The target was large ribosomal subunit protein bL9 from Bacillota, or possibly one domain of it.

Target sequence: MKVILLQDVKGSGKKGDIIEAANGFAQNYLIKRGLAKPADAQGMAESAAKKQAADFHRAETLKANAALKKELDGKDVTLTVKTGENGKFFGSITNKEVGDRLSELGYDIDKKKISIPAIKEPGRYSATIRISAEETAKITVIVLAKVG

Starting nanobody, numbered sequentially along the chain: QVQLVESGGGSVQAGGSLRLSCAASGSTFSIDYMGWFRQAPGKEREGVAALRTDNGKTYYADSVKGRFTVSLDNAKNTVYLQMNSLKPEDTALYYCAAAVGVIGRPLGPEYVSYWGQGTQVTVSA

Predicted structure:
């Protein structure tokens, strides 16, 4: 008989899974102990719809992550920083400034996902952007000095 | 499945205003971004305005900043586009769009999961 698990059951499945169980095991163990309920038509439809939505969300997230990685990997991001009369920066460039620049370019990237050491002089620097648990992108941050 | 239904398009003279609406129905609980794109004849579809549904942060094309406002009624799953100070170059077919998942460019059409049918906006000189 088909049952919906109400909690994780070792050897049977996880909470919310629909499993096929032998009638005796389902009735005398899973259902009797409150570990599962019979899968009626409404419960089956609700579980299927929820799983379908979750699978679609994951698939769309994976596609979006891959597209973002493809666009960002190897991208040059230019920052222009004011310097004093002696050519020194008024501060340093960190993930905050890189994130602000990416936002100006139309990206929605959490600044906390950007890794770059503090930059105190003009040059070319590598930054790593964590897109997901499985994917990172590397960009080149080009820091230019503007006198004034 | 998500269905997007636009309304509010029409004809207006330059300097006028229009308000577009887009109601989302179906499996809307997974929608992470909603917004508006447009396509003028002979041109590529371009992002106009979008917002994140979880925090309300908005994104606008430079060409519409200060003139257009995107907003969301979470209770109705309805996104609006208030278009003020309309110009002839705003003439286009306007599409409601919804994105599912984490996306990196809210105005990028490549991230859109669902499109509406479009509503025509025509701005006369």
């Amino acid at each position: 008989m088909k049952v919906i698990l109400l909690q994780d059951v070792k050897g049977s499945g996880k909470k919310g899974d629909i499993i096929e169980a032998a009638n005796g095991f389902a009735q005398n163990y899973l259902i009797k102990r409150g570990l599962a309920k019979p899968a009626d038509a409404q419960g089956m439809a609700e579980s299927a719809a929820k799983k379908q939505a979750a699978d679609f969300h994951r698939a769309e997230t994976l596609k979006a992550n891959a597209a973002l990685k493809k666009e960002l990997d190897g991208k040059d991001v230019t920052l222009t920083v004011k310097t004093g009369e002696n050519g020194k920066f008024f501060g340093s460039i960190t993930n905050k400034e890189v994130g602000d620049r990416l936002s100006e370019l139309g990206y929605d990237i959490d600044k906390k996902k950007i890794s770059i050491p503090a930059i105190k002089e003009p040059g070319r620097y590598s930054a790593t952007i964590r897109i997901s648990a499985e994917e990172t992108a590397k960009i080149t941050v080009i820091v230019l000095a503007k006198v004034g | 499945q998500v269905q997007l239904v636009e309304s509010g398009g029409g004809s207006v003279q330059a300097g006028g205003s229009l308000r577009l609406s887009c109601a989302a129905s179906g499996s809307t609980f997974s929608i992470d971004y909603m917004g508006w794109f447009r396509q003028a004849p002979g041109k590529e579809r371009e992002g106009v305005a979008a917002l994140r549904t979880d925090n309300g942060k908005t994104y606008y094309a430079d060409s519409v900043k200060g003139r257009f406002t995107v907003s969301l009624d979470n209770a109705k799953n309805t996104v609006y586009l208030q278009m003020n100070s309309l110009k002839p170059e705003d003439t286009a077919l306007y599409y409601c769009a919804a994105a599912v998942g984490v996306i990196g460019r809210p105005l990028g059409p490549e991230y859109v999961s669902y499109w509406g049918q479009g509503t025509q906006v025509t701005v006369s000189a």

All structures and binding changes below were predicted by computationally assessing modelled interfaces, and none was measured.

The first mutant, p.Gly104Ile, ranked far worse than the starting design, which remained the template. The binder's Gly104, in CDR3, had formed a backbone-to-backbone hydrogen bond with Asp108 in a target loop. The mutant could not be placed reliably on the target. Isoleucine restricts the backbone far more than glycine does, which may have mattered in this sequence context.

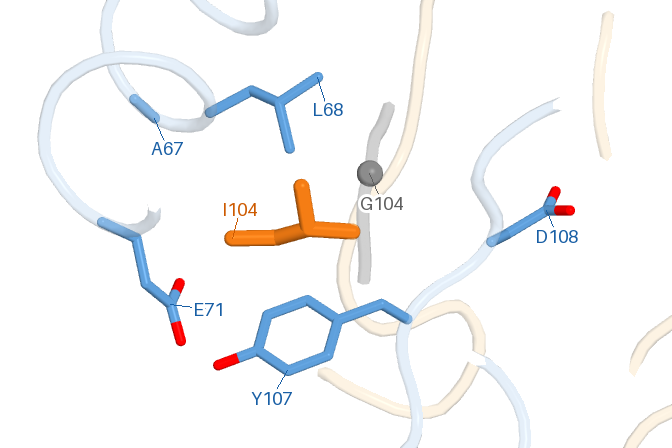
Mutation p.Gly104Ile near target Ala67, Leu68, Glu71, Tyr107 and Asp108, with the old side chain gray, the new one orange and target residues blue. Throughout, dashed lines are the polar contacts of just the one model drawn; the discussion ignores those that don't recur across predictions.

The CDR1 mutation p.Phe29Asp left the ranking essentially unchanged and was not retained. The binder's Phe29 had rested against target Ala53, whereas aspartate found no lasting partner. Elsewhere, binder Arg105 gained packing against target Glu71, and binder Tyr111 hydrogen-bonded to the backbone of target Leu68. The aromatic contact appeared dispensable, or its loss was offset.

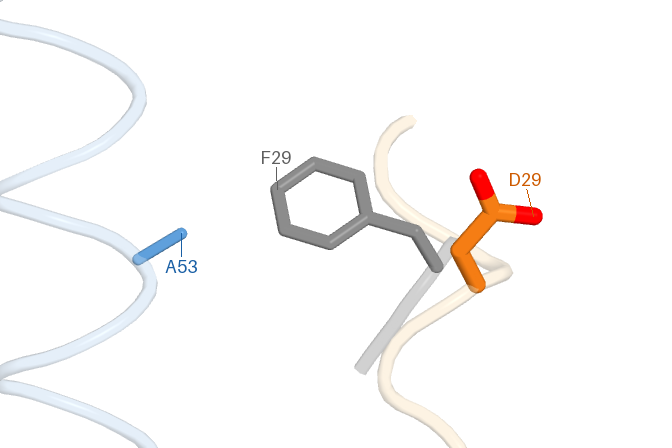
Mutation p.Phe29Asp beside target Ala53.

The mutant p.Phe29Met + p.Val102Leu also ranked level with the template, which was kept. Methionine lost the contact with target Ala53 despite being hydrophobic. In CDR3, Leu102 only grazed target Thr61, Ala64 and Asn65, as valine had, so its extra carbon apparently added little. Binder Arg105 again packed against target Glu71.

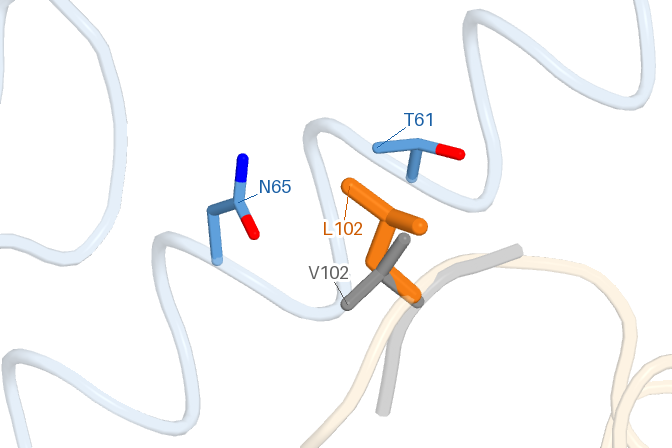
Mutation p.Val102Leu near target Thr61 and Asn65.

With p.Gly101Glu + p.Ile103Asn, the design ranked better and became the new template. The binder's Gly101 had hardly reached the target helix, but glutamate hydrogen-bonded to Thr61 and packed against Thr61 and Ala64. Binder Asn103 exchanged isoleucine's packing on target Ala64 for a hydrogen bond to the backbone of target Asp110. Binder Val100 gained a backbone hydrogen bond to target His57 as binder Asp32 lost its bond to that residue, and binder Tyr111 engaged target Leu68. Polar groups seemed to suit both mutated sites, although this comparison did not separate their contributions.

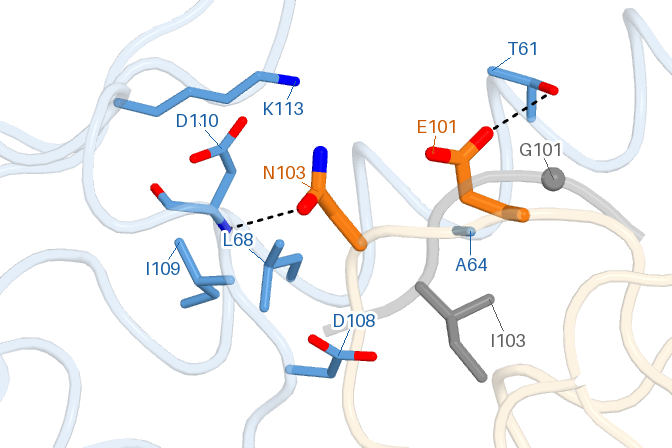
Mutations p.Gly101Glu and p.Ile103Asn near target Thr61, Ala64, Leu68, Asp108 and Asp110, with the old binder superimposed on the new pose.

The combination p.Tyr59Arg + p.Gly104Ile ranked far worse and was discarded. In the template, the CDR2 residue Tyr59 had packed against and hydrogen-bonded to target Asp108, which also paired with the backbone of binder Gly104. Both mutations thus altered partners of the same aspartate, but no dependable pose emerged to show what had changed.

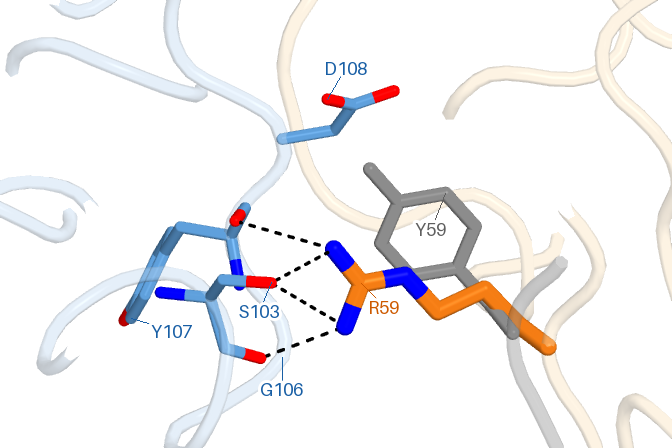
Mutation p.Tyr59Arg near target Ser103, Gly106, Tyr107 and Asp108.

A worse ranking followed p.Tyr59Arg + p.Val112Tyr, so the template stood. Binder Arg59 gave up tyrosine's contacts with target Asp108, instead hydrogen-bonding to target Ser103 and the Tyr107 backbone and packing on Gly106. In CDR3, Val112 had brushed target Glu60 and Lys63, while tyrosine made no persistent contact. The binder also lost the contacts of Phe29 with target Ala53, Lys57 with target Ser103, and Tyr111 with the target Leu68 backbone. Arginine's new bonds apparently did not compensate for the combined losses.

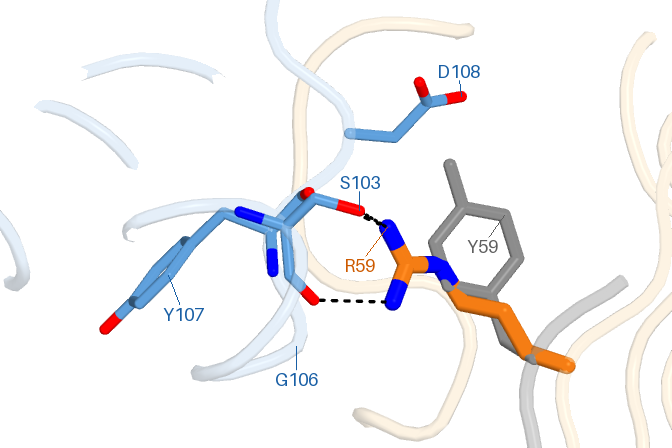
Mutation p.Tyr59Arg with target Ser103, Gly106, Tyr107 and Asp108.

The mutant p.Tyr59Arg + p.Tyr114Trp ranked far worse than the template and was dropped. It replaced both a partner of target Asp108 and the CDR3 tyrosine that lay against target Phe56. Tryptophan can in principle preserve such aromatic packing, but the binder's position was too uncertain to assign the decline to either mutation.

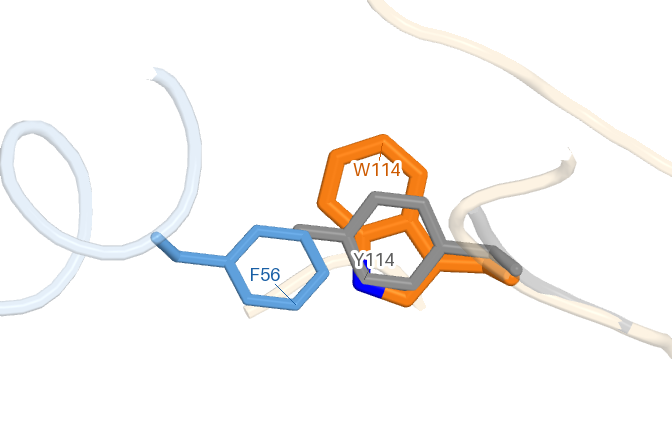
Mutation p.Tyr114Trp beside target Phe56, with the mutant superimposed on the template's pose.

Changing CDR1 through p.Phe29Gln + p.Tyr33Arg gave a far worse ranking, again without a reliable pose, and the template was kept. Binder Phe29 had packed against target Ala53 and Phe56, while binder Tyr33 had packed against and hydrogen-bonded to target Asp108. Since position 29 had tolerated other substitutions, Tyr33 was the likelier source of the decline, although it was not tested alone.

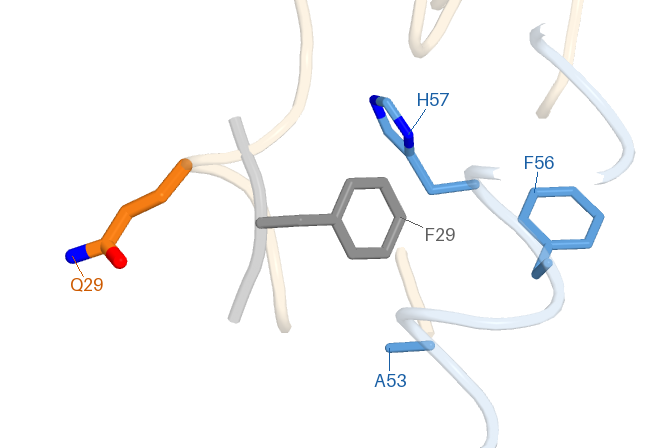
Mutation p.Phe29Gln near target Ala53, Phe56 and His57, with the mutant superimposed on the template's pose.

The pair p.Asp32Lys + p.Tyr59Arg ranked better and was carried forward as the template. Binder Arg59 again hydrogen-bonded to target Ser103 and the Tyr107 backbone and packed on Gly106, but now also formed a salt bridge with Asp108. Its long, positively charged side chain could therefore serve both the backbone and the acid of this loop. The contacts of binder Phe29 with target Ala53 and binder Lys57 with target Ser103 disappeared. Neither aspartate nor lysine at CDR1 position 32 touched the target consistently, yet arginine had been favored only alongside the lysine, so it could not take sole credit.

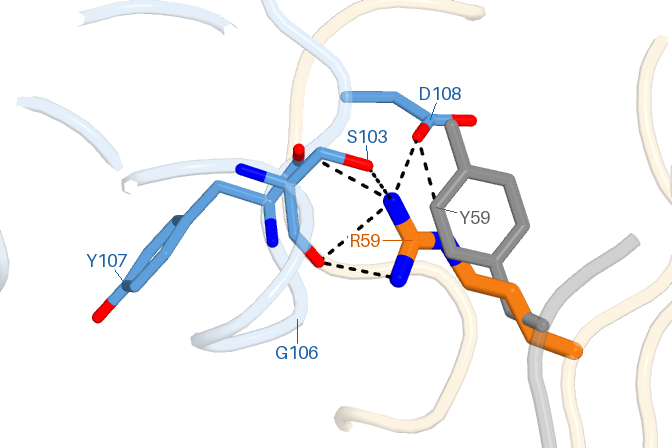
Mutation p.Tyr59Arg among target Ser103, Gly106, Tyr107 and Asp108.

Against this template, p.Glu101Arg + p.Tyr114Trp ranked worse and was not adopted. Binder Arg101 packed along target Thr61, Ala64 and Asn65 and hydrogen-bonded to Asn65, but lacked glutamate's hydrogen bond to Thr61. Binder Trp114 lay against target Phe56, as tyrosine had. The lost threonine bond, the charge reversal or the bulkier ring could each have contributed.

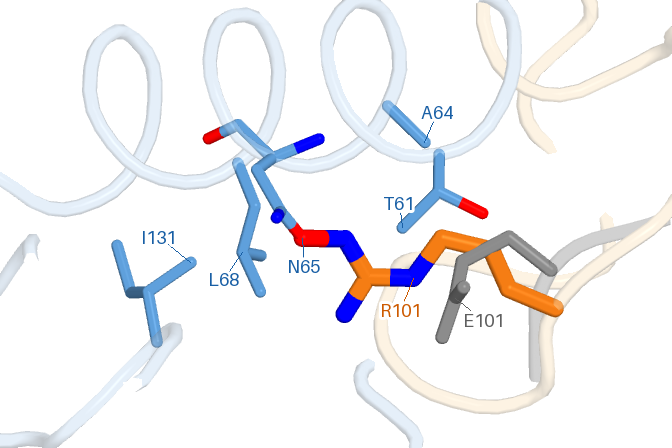
Mutation p.Glu101Arg near target Thr61, Ala64, Asn65, Leu68 and Ile131.

The mutant p.Tyr111Arg + p.Tyr114Leu likewise ranked worse, leaving the template in place. The binder's Tyr111, in CDR3, had covered Ala64, Ala67, Leu68 and Glu71 on the target helix, with hydrogen bonds to Glu71 and the Leu68 backbone. Arginine held none of these contacts despite the nearby acid. Binder Leu114 still packed against target Phe56, and binder Glu101 gained packing on target Thr61. Removal of the flat ring from a largely nonpolar patch was therefore the more plausible cause.

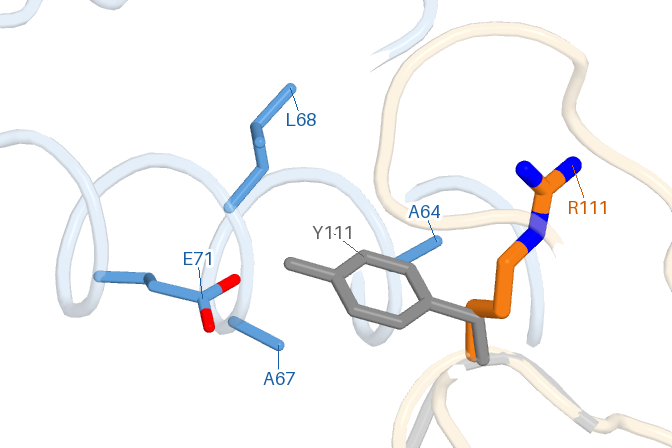
Mutation p.Tyr111Arg near target Ala64, Ala67, Leu68 and Glu71.

The ranking was far worse for p.Arg105Thr + p.Tyr111Val, which was rejected. In CDR3, Arg105 had formed a salt bridge with target Glu71 and packed against target Tyr107, while Tyr111 had engaged the same glutamate and the adjoining helix surface. No trustworthy pose was obtained. The short, branched replacements probably lacked the reach and chemistry to maintain these interactions.

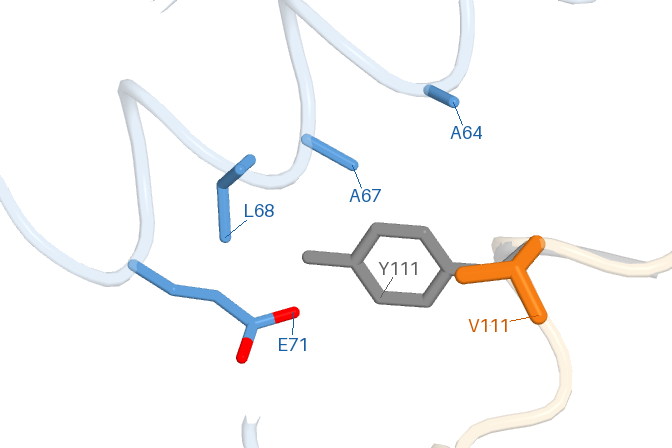
Mutation p.Tyr111Val near target Ala64, Ala67, Leu68 and Glu71, with the mutant superimposed on the template's pose.

The single CDR3 mutation p.Pro106Tyr ranked worse and was set aside. Tyrosine preserved proline's packing against target Asp108 and added a backbone-to-backbone hydrogen bond with target Gly106, while binder Lys57 regained its bond to target Ser103. These contacts did not explain the decline. Proline's rigid ring may have helped hold the binder loop in shape.

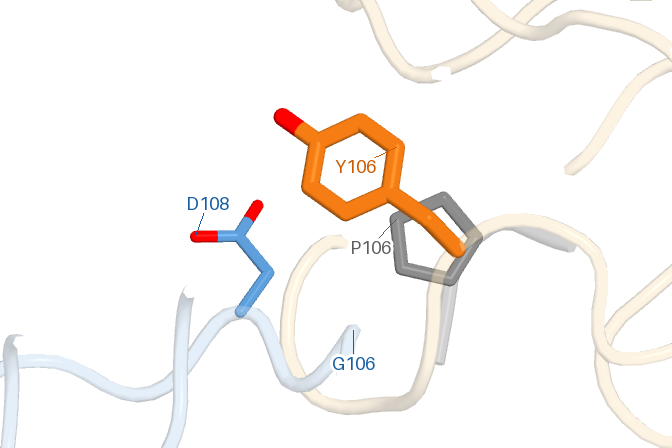
Mutation p.Pro106Tyr beside target Gly106 and Asp108.

Restoring the starting residue with p.Asn103Ile ranked far worse, so asparagine stayed. In this template, binder Asn103 only skimmed target Leu68, Asp108, Ile109, Asp110 and Lys113. Isoleucine packed against target Leu68 and Ile109, but binder Glu101 lost its packing on target Ala64. The result isolated a preference for asparagine over isoleucine in this background, possibly because a small polar group better suited the charged surroundings and the placement of neighboring residues.

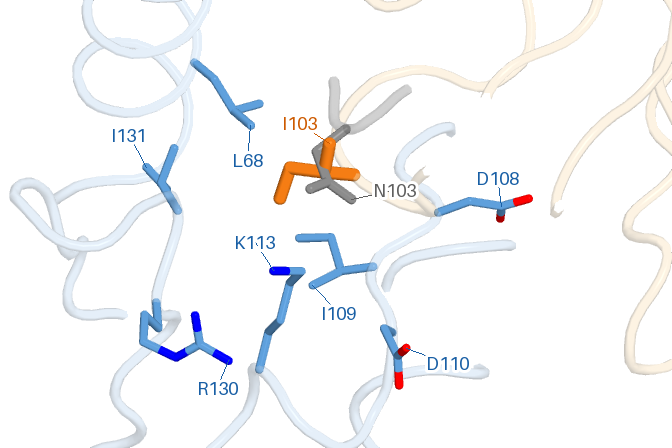
Mutation p.Asn103Ile near target Leu68, Asp108, Ile109, Asp110 and Lys113.

Introduced into the current template, p.Gly104Ile ranked better and was retained. Binder Ile104 kept the backbone-to-backbone hydrogen bond with target Asp108, while binder Glu101 gained packing on target Thr61 and binder Asn103 on target Lys113. The isoleucine side chain made no steady contact of its own, suggesting an indirect effect on loop shape. Notably, this sequence differed from the earlier, far worse p.Tyr59Arg + p.Gly104Ile mutant only by p.Asp32Lys. Position 32 therefore influenced the prediction strongly, in a way that direct contacts did not explain.

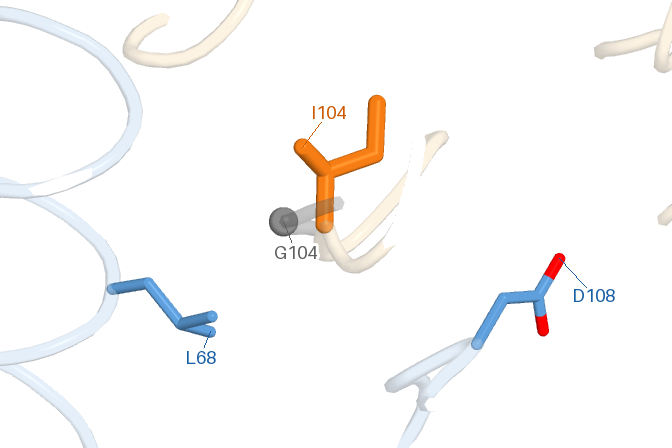
Mutation p.Gly104Ile beside target Leu68 and Asp108.

The mutant p.Tyr33Arg + p.Tyr114Ser ranked far worse than this new template and was not kept. Binder Arg33 replaced tyrosine's hydrogen bond to target Asp108 with a salt bridge, while binder Ser114 lost contact with target Phe56. Serine was probably too small to cover that ring, which tryptophan and leucine had both reached. Arginine may also have contributed, since both mutants carrying it ranked far worse.

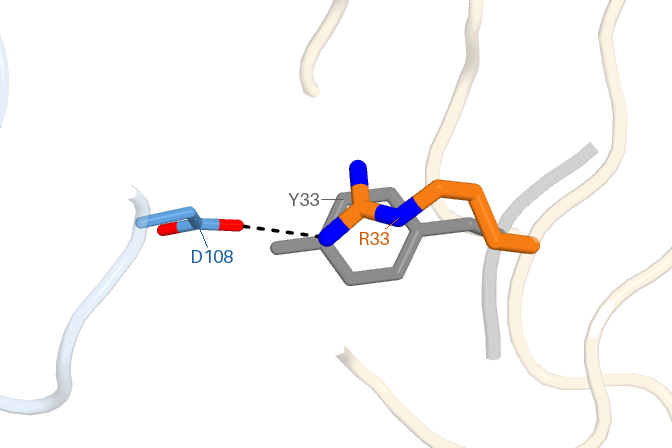
Mutation p.Tyr33Arg beside target Asp108.

For p.Arg105Ser + p.Ser113Asn, the ranking was far worse and the template was unchanged. Binder Arg105 had formed a salt bridge with target Glu71 and packed against Gly106 and Tyr107, while binder Ser113, in CDR3, had packed against and hydrogen-bonded to target Glu60. The mutant had no well-defined pose. As with threonine, losing arginine's length and charge was a plausible cause, but position 105 was never changed alone.

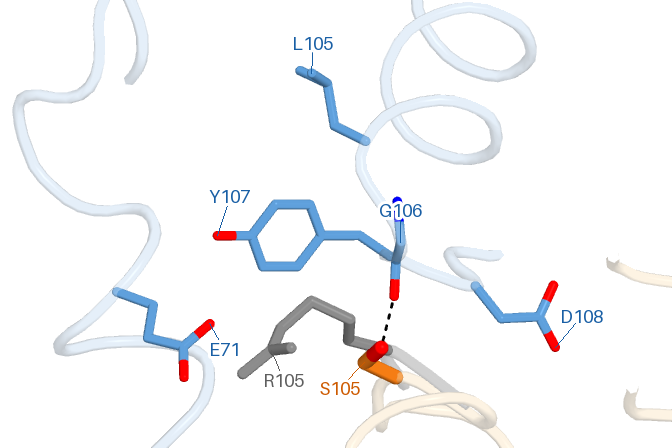
Mutation p.Arg105Ser near target Glu71, Leu105, Gly106, Tyr107 and Asp108.

The best design carried p.Asp32Lys + p.Tyr59Arg + p.Gly101Glu + p.Ile103Asn + p.Gly104Ile. It ranked far better than the starting nanobody and had a confidently predicted interface.

Final sequence: QVQLVESGGGSVQAGGSLRLSCAASGSTFSIKYMGWFRQAPGKEREGVAALRTDNGKTRYADSVKGRFTVSLDNAKNTVYLQMNSLKPEDTALYYCAAAVEVNIRPLGPEYVSYWGQGTQVTVSA

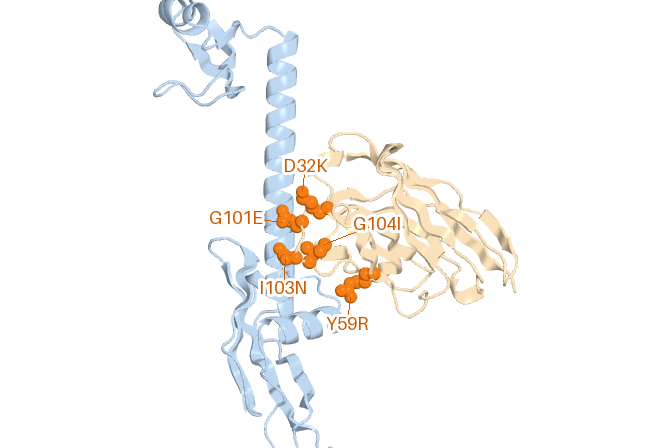
The final complex, with the target pale blue, the binder pale orange and side chains that differ from the start as orange spheres.

Overall, the predictions favored a binder that gripped both the target loop around Asp108 and the helical face from Phe56 to Glu71. At the loop, the preferred binder offered Asp108 a hydrogen bond from Tyr33, a salt bridge from Arg59, packing from Pro106 and backbone pairing from positions 103 and 104. A small polar Asn103 also reached the backbone of target Asp110. Binder Arg59 and Ile104 were favored only in designs that included Lys32.

Along the helix, the predictions favored a long cation at binder position 105 for target Glu71, a tyrosine at 111 over target Ala64, Ala67 and Leu68, and a glutamate at 101 for target Thr61. Binder Val100 and Ser113 covered target His57 and Glu60, and a large ring at 114, preferably tyrosine, covered target Phe56. Binder position 29 appeared tolerant. The changes to avoid were isoleucine at 103, tyrosine at 106 and, on the less certain evidence of paired mutations, short side chains at 105, 111 or 114 and arginine at 33, 101 or 111. Added contacts alone did not guarantee better predicted binding, and a mutation's effect could reverse with the surrounding sequence.